A short helix with exposed methionine, tyrosine and alanine, flanked by loops bearing tryptophan, proline and arginine, poses a mixed chemical problem. A partner has to cover greasy surface while accommodating polar groups that are already comfortable in water. That is the site on the target here, a copper-binding protein, and its partner is a 63-residue minibinder.

Target sequence: MRKMMAALALMGATLATSAADAHHSFGMFDMTKEVTITGKVRKFQWTNPHSYIQLTVTDASGKEVEYSLEMGAPMYLYARGWRPATLKPGMMISVKLSPLRNGEPGGVVRDVLTPDGKPIGTNQ

Starting binder: SEVPDLDFNSEEDLEKFAAMSREQKIAVLRKSFKTHPEAKKGLEALAIISGISLKELEALAAE

Structure prediction before any mutation:
């Protein structure tokens, strides 16, 4: 019973917004924008079809916001010199990303850097 | 049988692949394209990892 009520609400909201999104592009990311965030790696997911960085970003008020940051498949990362150990929990990193169009915390990764702006990876 | 079926999402298997001879890499890729057609979506990355040209990889994928 509770699941049906939640499903109906989600379906209604989805239908109301889908028509506007269908006119532009199928992408959920605004590829015309690039933002840089800095945070602490919670998890680096080496997975197919996409790898992910789960990043904890602390704002000026001390509130923690979790970002789920999409990357390519493992073979693409490997070709760039990345390995599963390239990012470890607790590392501080800066990420250049194209944000989600809906404004939620997340995006698709454009670049991953040290906090002082140097590239991360072993593909010298 | 004698050609390993590698998982290109596995660091261990990617390292095995990178260490192979060119002839061994071609044999592995030929097998992978038949058993895991999804690998055909990653030809550009496979070209970088293997050192085999994209054109040659496209020909292998079309077999």
């Amino acid at each position: 019973m509770r699941k049906m009520m939640a499903a109906l609400a989600l379906m209604g909201a989805t239908l109301a917004t889908s028509a506007a999104d269908a006119h532009h592009s199928f992408g959920m990311f605004d590829m015309t924008k690039e933002v840089t965030i800095t945070g602490k790696v919670r998890k680096f997911q080496w997975t197919n079809p996409h790898s992910y960085i789960q990043l904890t970003v602390t704002d000026a008020s001390g509130k923690e916001v979790e970002y789920s940051l999409e990357m390519g498949a493992p073979m693409y990362l490997y070709a760039r010199g990345w390995r599963p150990a390239t990012l470890k929990p607790g590392m501080m990193i800066s990420v250049k990303l194209s944000p989600l169009r809906n404004g939620e915390p997340g995006g698709v990764v454009r670049d991953v850097l040290t906090p002082d702006g140097k590239p991360i990876g072993t593909n010298q | 049988s004698e050609v390993p079926d590698l998982d290109f999402n596995s660091e261990e298997d990617l390292e095995k692949f990178a260490a192979m001879s060119r002839e061994q890499k071609i044999a592995v890729l030929r097998k992978s394209f038949k058993t895991h057609p999804e690998a055909k979506k990653g030809l550009e990355a496979l070209a970088i990892i293997s050192g085999i040209s994209l054109k040659e990889l496209e020909a292998l994928a079309a077999e």

All structures and binding changes below are a model's predictions, not laboratory observations. Each candidate carries substitutions in the binder and is compared with the baseline, the best design so far.

What does E15I do in helix 1? The starting binder cannot be placed reliably on the target, so its Glu15 has no assignable contacts.

Result: The candidate scores below the baseline. Trading a charge for a branched hydrocarbon leaves the placement uncertain, with no contacts to explain the drop.

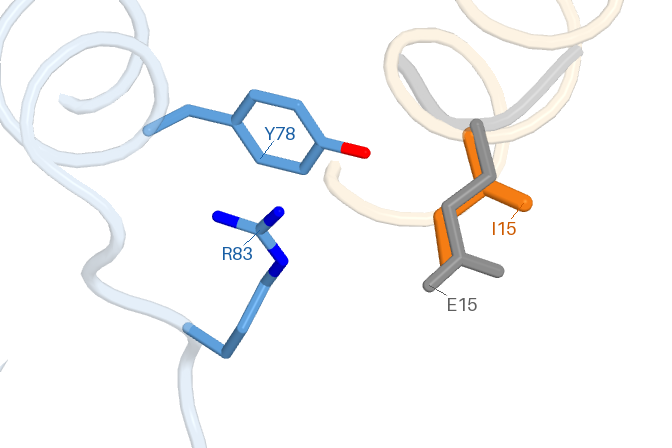
E15I near target Tyr78 and Arg83, with the old side chain gray, the new one orange and target residues blue. Throughout, dashed lines are the polar contacts of just the one model drawn; a bond that most other predictions lack is treated as absent in the text.

How does L14Y fare one position earlier? It replaces binder Leu14, whose partners are likewise unknown, with a larger, hydroxyl-bearing ring.

Result: The substitution is predicted to impair binding. There is still no dependable pose from which to read a cause.

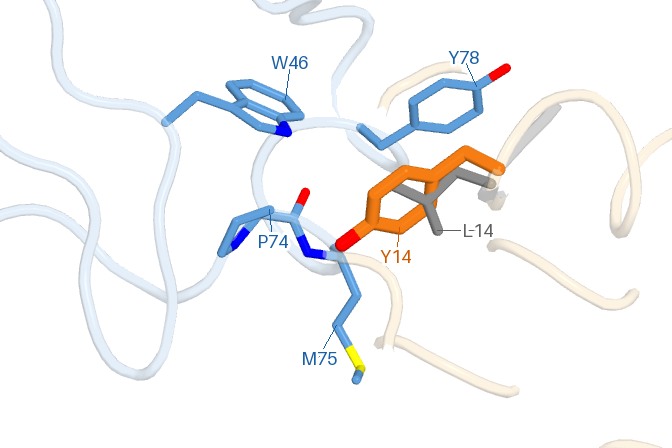
L14Y with target Trp46, Pro74, Met75 and Tyr78, the old binder overlaid on the new pose.

What happens when N9Y, E11V and L46V come together? Binder Asn9 lies in a loop, Glu11 in helix 1 and Leu46 in helix 3, all without defined contacts.

Result: The calculation disfavors the trio. The binder remains unplaced, and no single substitution can be blamed.

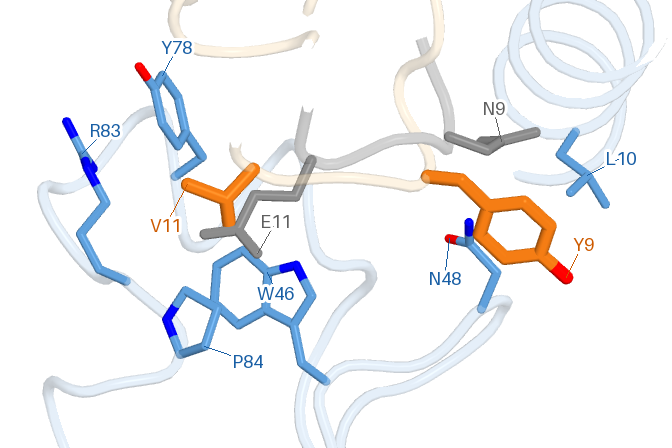
N9Y and E11V with target Trp46, Asn48, Arg83 and Pro84, the old binder overlaid on the new pose.

Does an aromatic ring suit position 15? E15Y replaces the binder's helix 1 glutamate, whose contacts are still unresolved.

Result: This candidate underperforms in silico, again without a trustworthy structure to say why. The starting design remains the baseline.

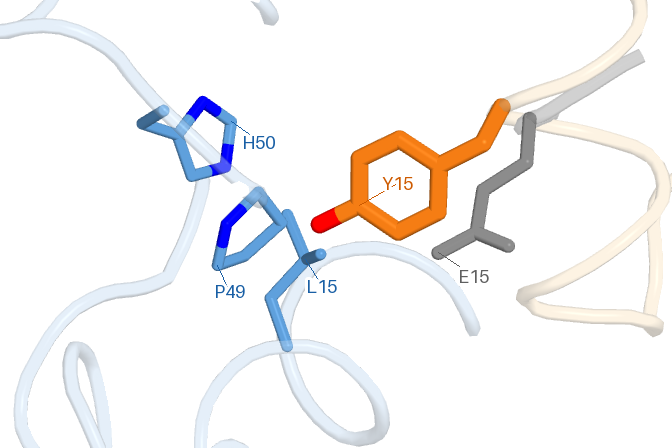
E15Y with target Leu15, Pro49 and His50, the old binder overlaid on the new pose.

What about A18F, further along helix 1? Binder Ala18 offers a methyl group and has no assignable partner.

Result: A18F is predicted to improve binding and joins the baseline. A definite pose emerges, with Phe18 resting against target Met75, Tyr78 and Ala79. The ring probably anchors the binder by covering a nonpolar patch too broad for a methyl group.

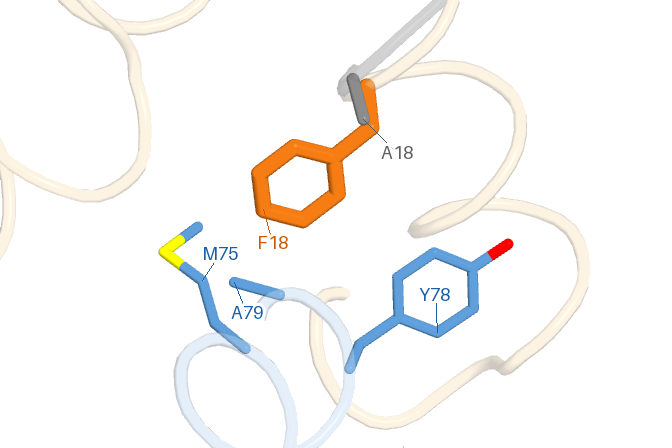
A18F with target Met75, Tyr78 and Ala79, the old binder overlaid on the new pose.

How does this baseline respond to E11A? Binder Glu11, in helix 1, lies against target Arg83 and Pro84.

Result: The candidate scores below the baseline. The binder shifts, and Ala11 meets target Tyr78 and Pro84. Removing an acid near the positively charged arginine may be the cost in this setting.

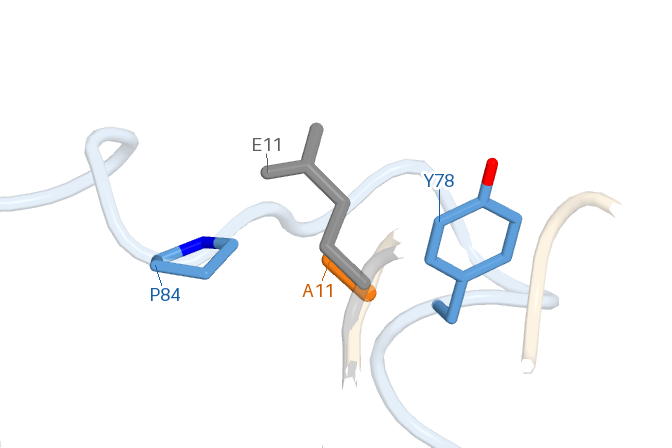
E11A with target Tyr78 and Pro84, the old binder overlaid on the new pose.

What does L54W do in helix 4? Binder Leu54 makes no consistent contact with the target.

Result: It is predicted to impair binding severely, and the pose becomes uncertain. Interface contacts do not explain this, though the bulky indole might disturb the binder's own packing.

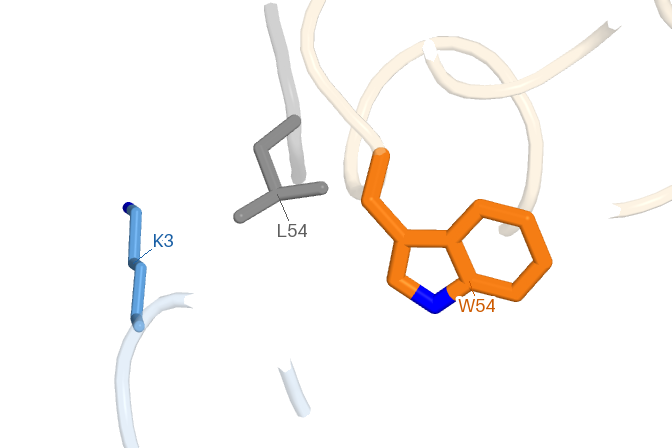
L54W with target Lys3, the variant overlaid on the earlier pose.

How does E15L fare? In the baseline, Glu15 of binder helix 1 only grazes target Tyr78.

Result: The calculation strongly disfavors it, and the binder loses its defined placement. Isoleucine, tyrosine and leucine have now all lost to glutamate here, suggesting that charge or polarity matters more than that light contact implies.

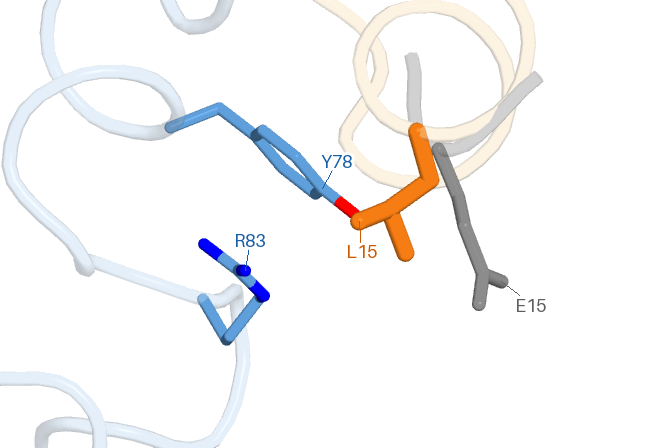
E15L with target Tyr78 and Arg83, the variant overlaid on the earlier pose.

What comes of combining E11A, E15D and A39I? In binder helix 1, Glu11 touches target Arg83 and Pro84 while Glu15 brushes target Tyr78. Binder Ala39, in helix 3, has no regular partner.

Result: The combination outperforms the baseline in silico, and all three substitutions carry forward. In a different pose, Ala11 sits against target Trp46 and Pro84, and Ile39 reaches target Met75. Asp15 lies against target Tyr78, hydrogen-bonds to it and forms a salt bridge with target Arg83. The shorter acid may hold its charge in a better place, but credit cannot be divided. Since E11A alone was disfavored, its effect either depends on its companions or is outweighed by them.

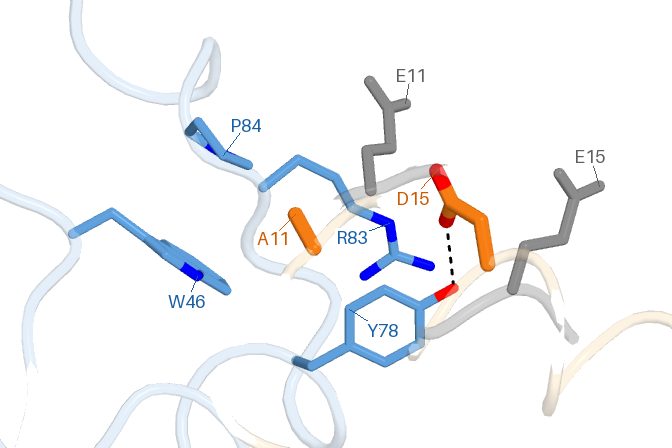
E11A and E15D with target Trp46, Tyr78, Arg83 and Pro84.

Does an acid suit the neighboring position? L14D replaces binder Leu14, which leans from helix 1 onto target Tyr78.

Result: The candidate scores far below the baseline and has no reliable pose. A carboxylate is costly to strip of water and probably makes a poor replacement for hydrocarbon against the ring.

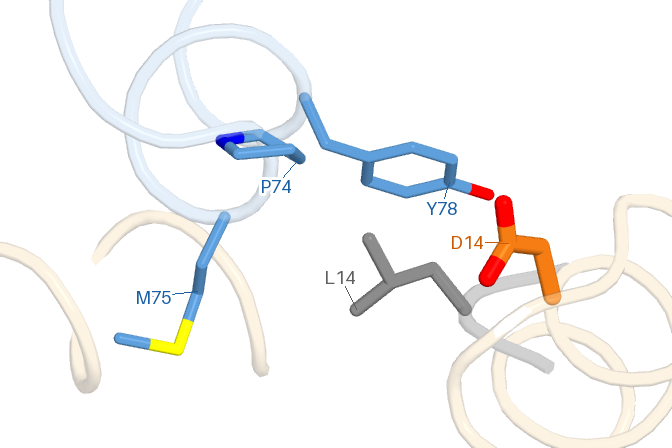
L14D with target Pro74, Met75 and Tyr78, the variant overlaid on the earlier pose.

What about L14V? It swaps the same binder leucine, in contact with target Tyr78, for a shorter nonpolar residue.

Result: Valine is predicted to impair binding sharply, and the placement again turns uncertain. Greasiness alone seems insufficient. With tyrosine and aspartate also disfavored, leucine's particular reach, shape and preference for helices may all count.

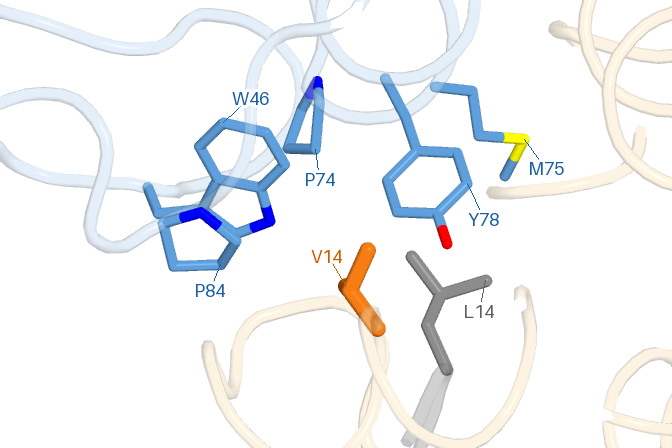
L14V with target Trp46, Pro74, Met75, Tyr78 and Pro84.

How does helix 3 take A45N? Binder Ala45 rests against target Tyr76, and asparagine adds an amide group.

Result: The substitution is heavily disfavored by the calculation. No dependable pose remains, perhaps because the larger polar group does not fit where the two helices meet.

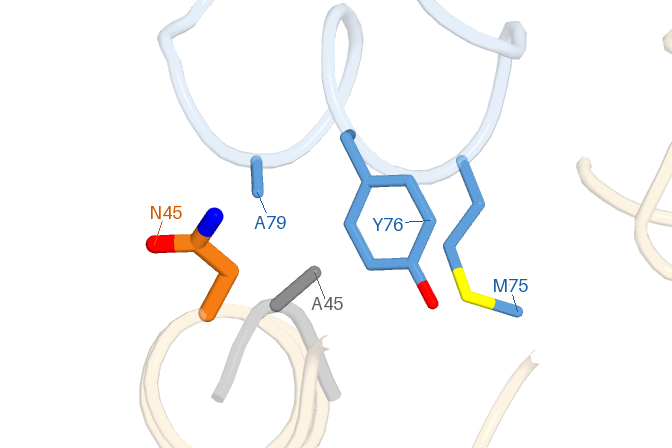
A45N with target Met75, Tyr76 and Ala79.

What does A45D do at the same spot? Here the binder methyl group touching target Tyr76 gives way to a charged side chain.

Result: It underperforms in silico by a wide margin. Asp45 still touches target Tyr76, but the binder shifts. Its Phe8 and Asn9 gain backbone-mediated hydrogen bonds with target Asn48, and Asn9 meets target Thr47. Meanwhile binder Asn9, Ala11 and Ile48 lose their packing with target Pro74, Trp46 and Ala79, respectively. The new hydrogen bonds apparently do not repay the lost nonpolar contact.

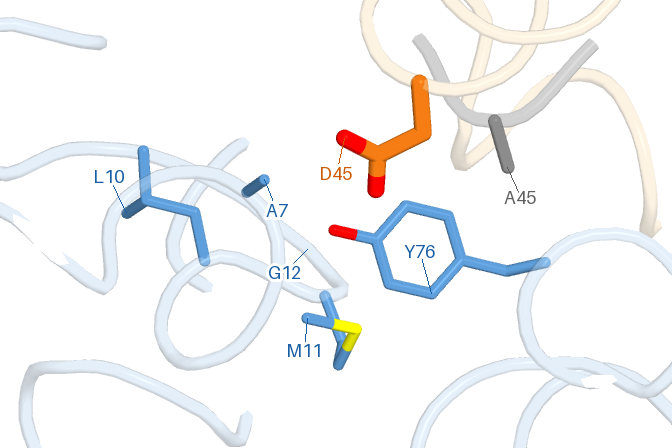
A45D with target Leu10, Met11 and Tyr76, the old binder overlaid on the new pose.

Does a large ring suit position 11? A11W replaces the binder's helix 1 alanine, which adjoins target Trp46 and Pro84.

Result: The candidate scores below the baseline. Trp11 keeps both partners and adds target Tyr78, while binder Leu14 gains target Pro74 and Met75. However, the backbone hydrogen bond from binder Asn9 to target Trp46 disappears, which may outweigh the extra packing.

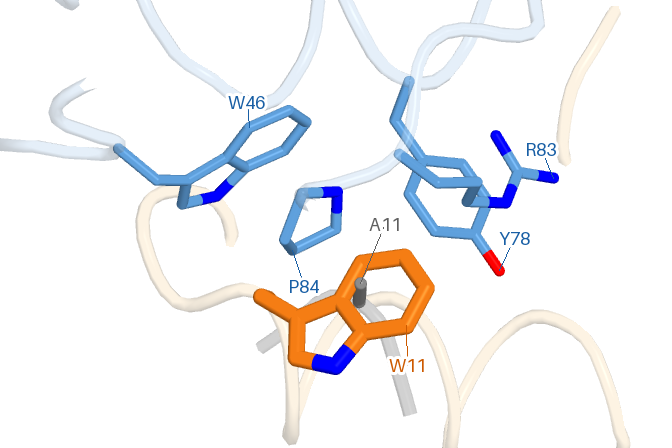
A11W with target Trp46, Tyr78, Arg83 and Pro84.

What is the effect of A45S? It adds a hydroxyl to binder Ala45, the helix 3 residue beside target Tyr76.

Result: Serine is predicted to improve binding greatly and enters the baseline. Ser45 now lies against target Met75. It may be small enough to fit where asparagine and aspartate are poorly tolerated, though the change of partner does not explain the size of the gain.

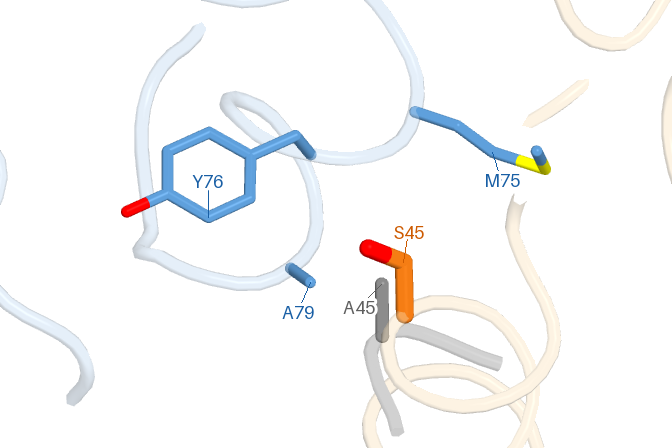
A45S with target Met75, Tyr76 and Ala79.

How do F8G, S45D and I49H act together? Binder Phe8, in a loop, and Ser45, in helix 3, both touch target Met75. Binder Ile49, also in helix 3, covers target Tyr78 and Ala79.

Result: The set scores far below the baseline, and the binder can no longer be placed with confidence. Lost nonpolar cover and an added charge are plausible causes. Only aspartate at position 45 has been tried alone, so the costs of the other two are unknown.

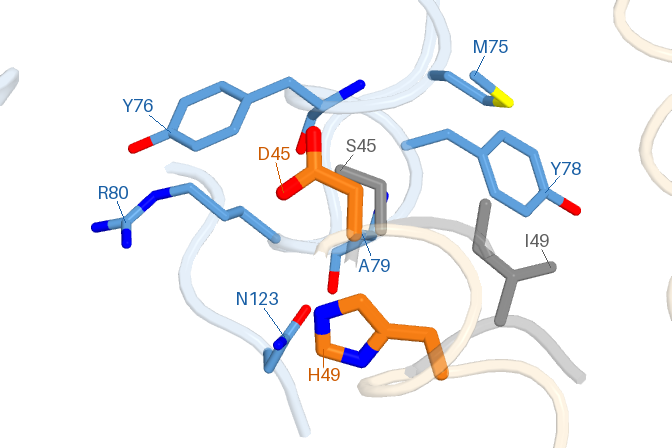
S45D and I49H with target Met75, Tyr76, Tyr78 and Ala79, the variant overlaid on the earlier pose.

The best design of the series carries E11A, E15D, A18F, A39I and A45S. It scores far above the start, and its interface is predicted with confidence.

Final binder: SEVPDLDFNSAEDLDKFFAMSREQKIAVLRKSFKTHPEIKKGLESLAIISGISLKELEALAAE

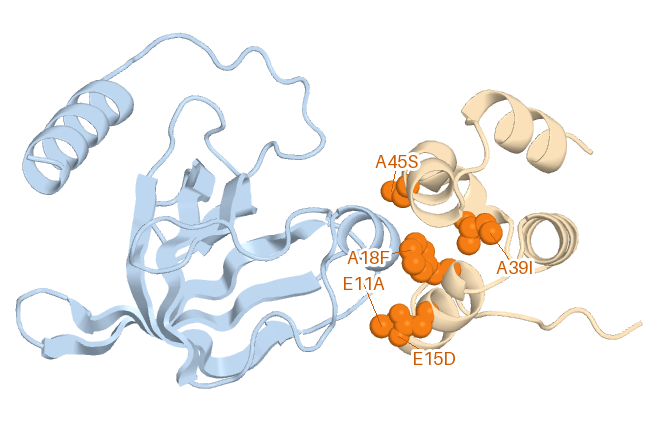
The final complex, with the target pale blue, the binder pale orange and side chains that differ from the start as orange spheres.

The predictions favor a binder that spreads nonpolar side chains over target Met75, Tyr78 and Ala79. Helix 1 supplies leucine at position 14, against Met75 and Tyr78, and an aromatic ring at 18, against Tyr78. Binder Phe8 and Leu46 also cover target Met75, while binder Ile48 and Ile49 cover target Ala79, although none of these four is tested alone.

Around that patch, the modelled interface uses an acid at binder position 15, with aspartate engaging target Tyr78 and Arg83, and a backbone hydrogen bond from binder Asn9 to target Trp46. Position 45 favors a small residue, serine above all, and in this pose alanine is preferred to tryptophan at 11. The calculations argue against replacing binder Leu14, removing the acid at 15, putting asparagine or aspartate at 45, or introducing tryptophan at 54.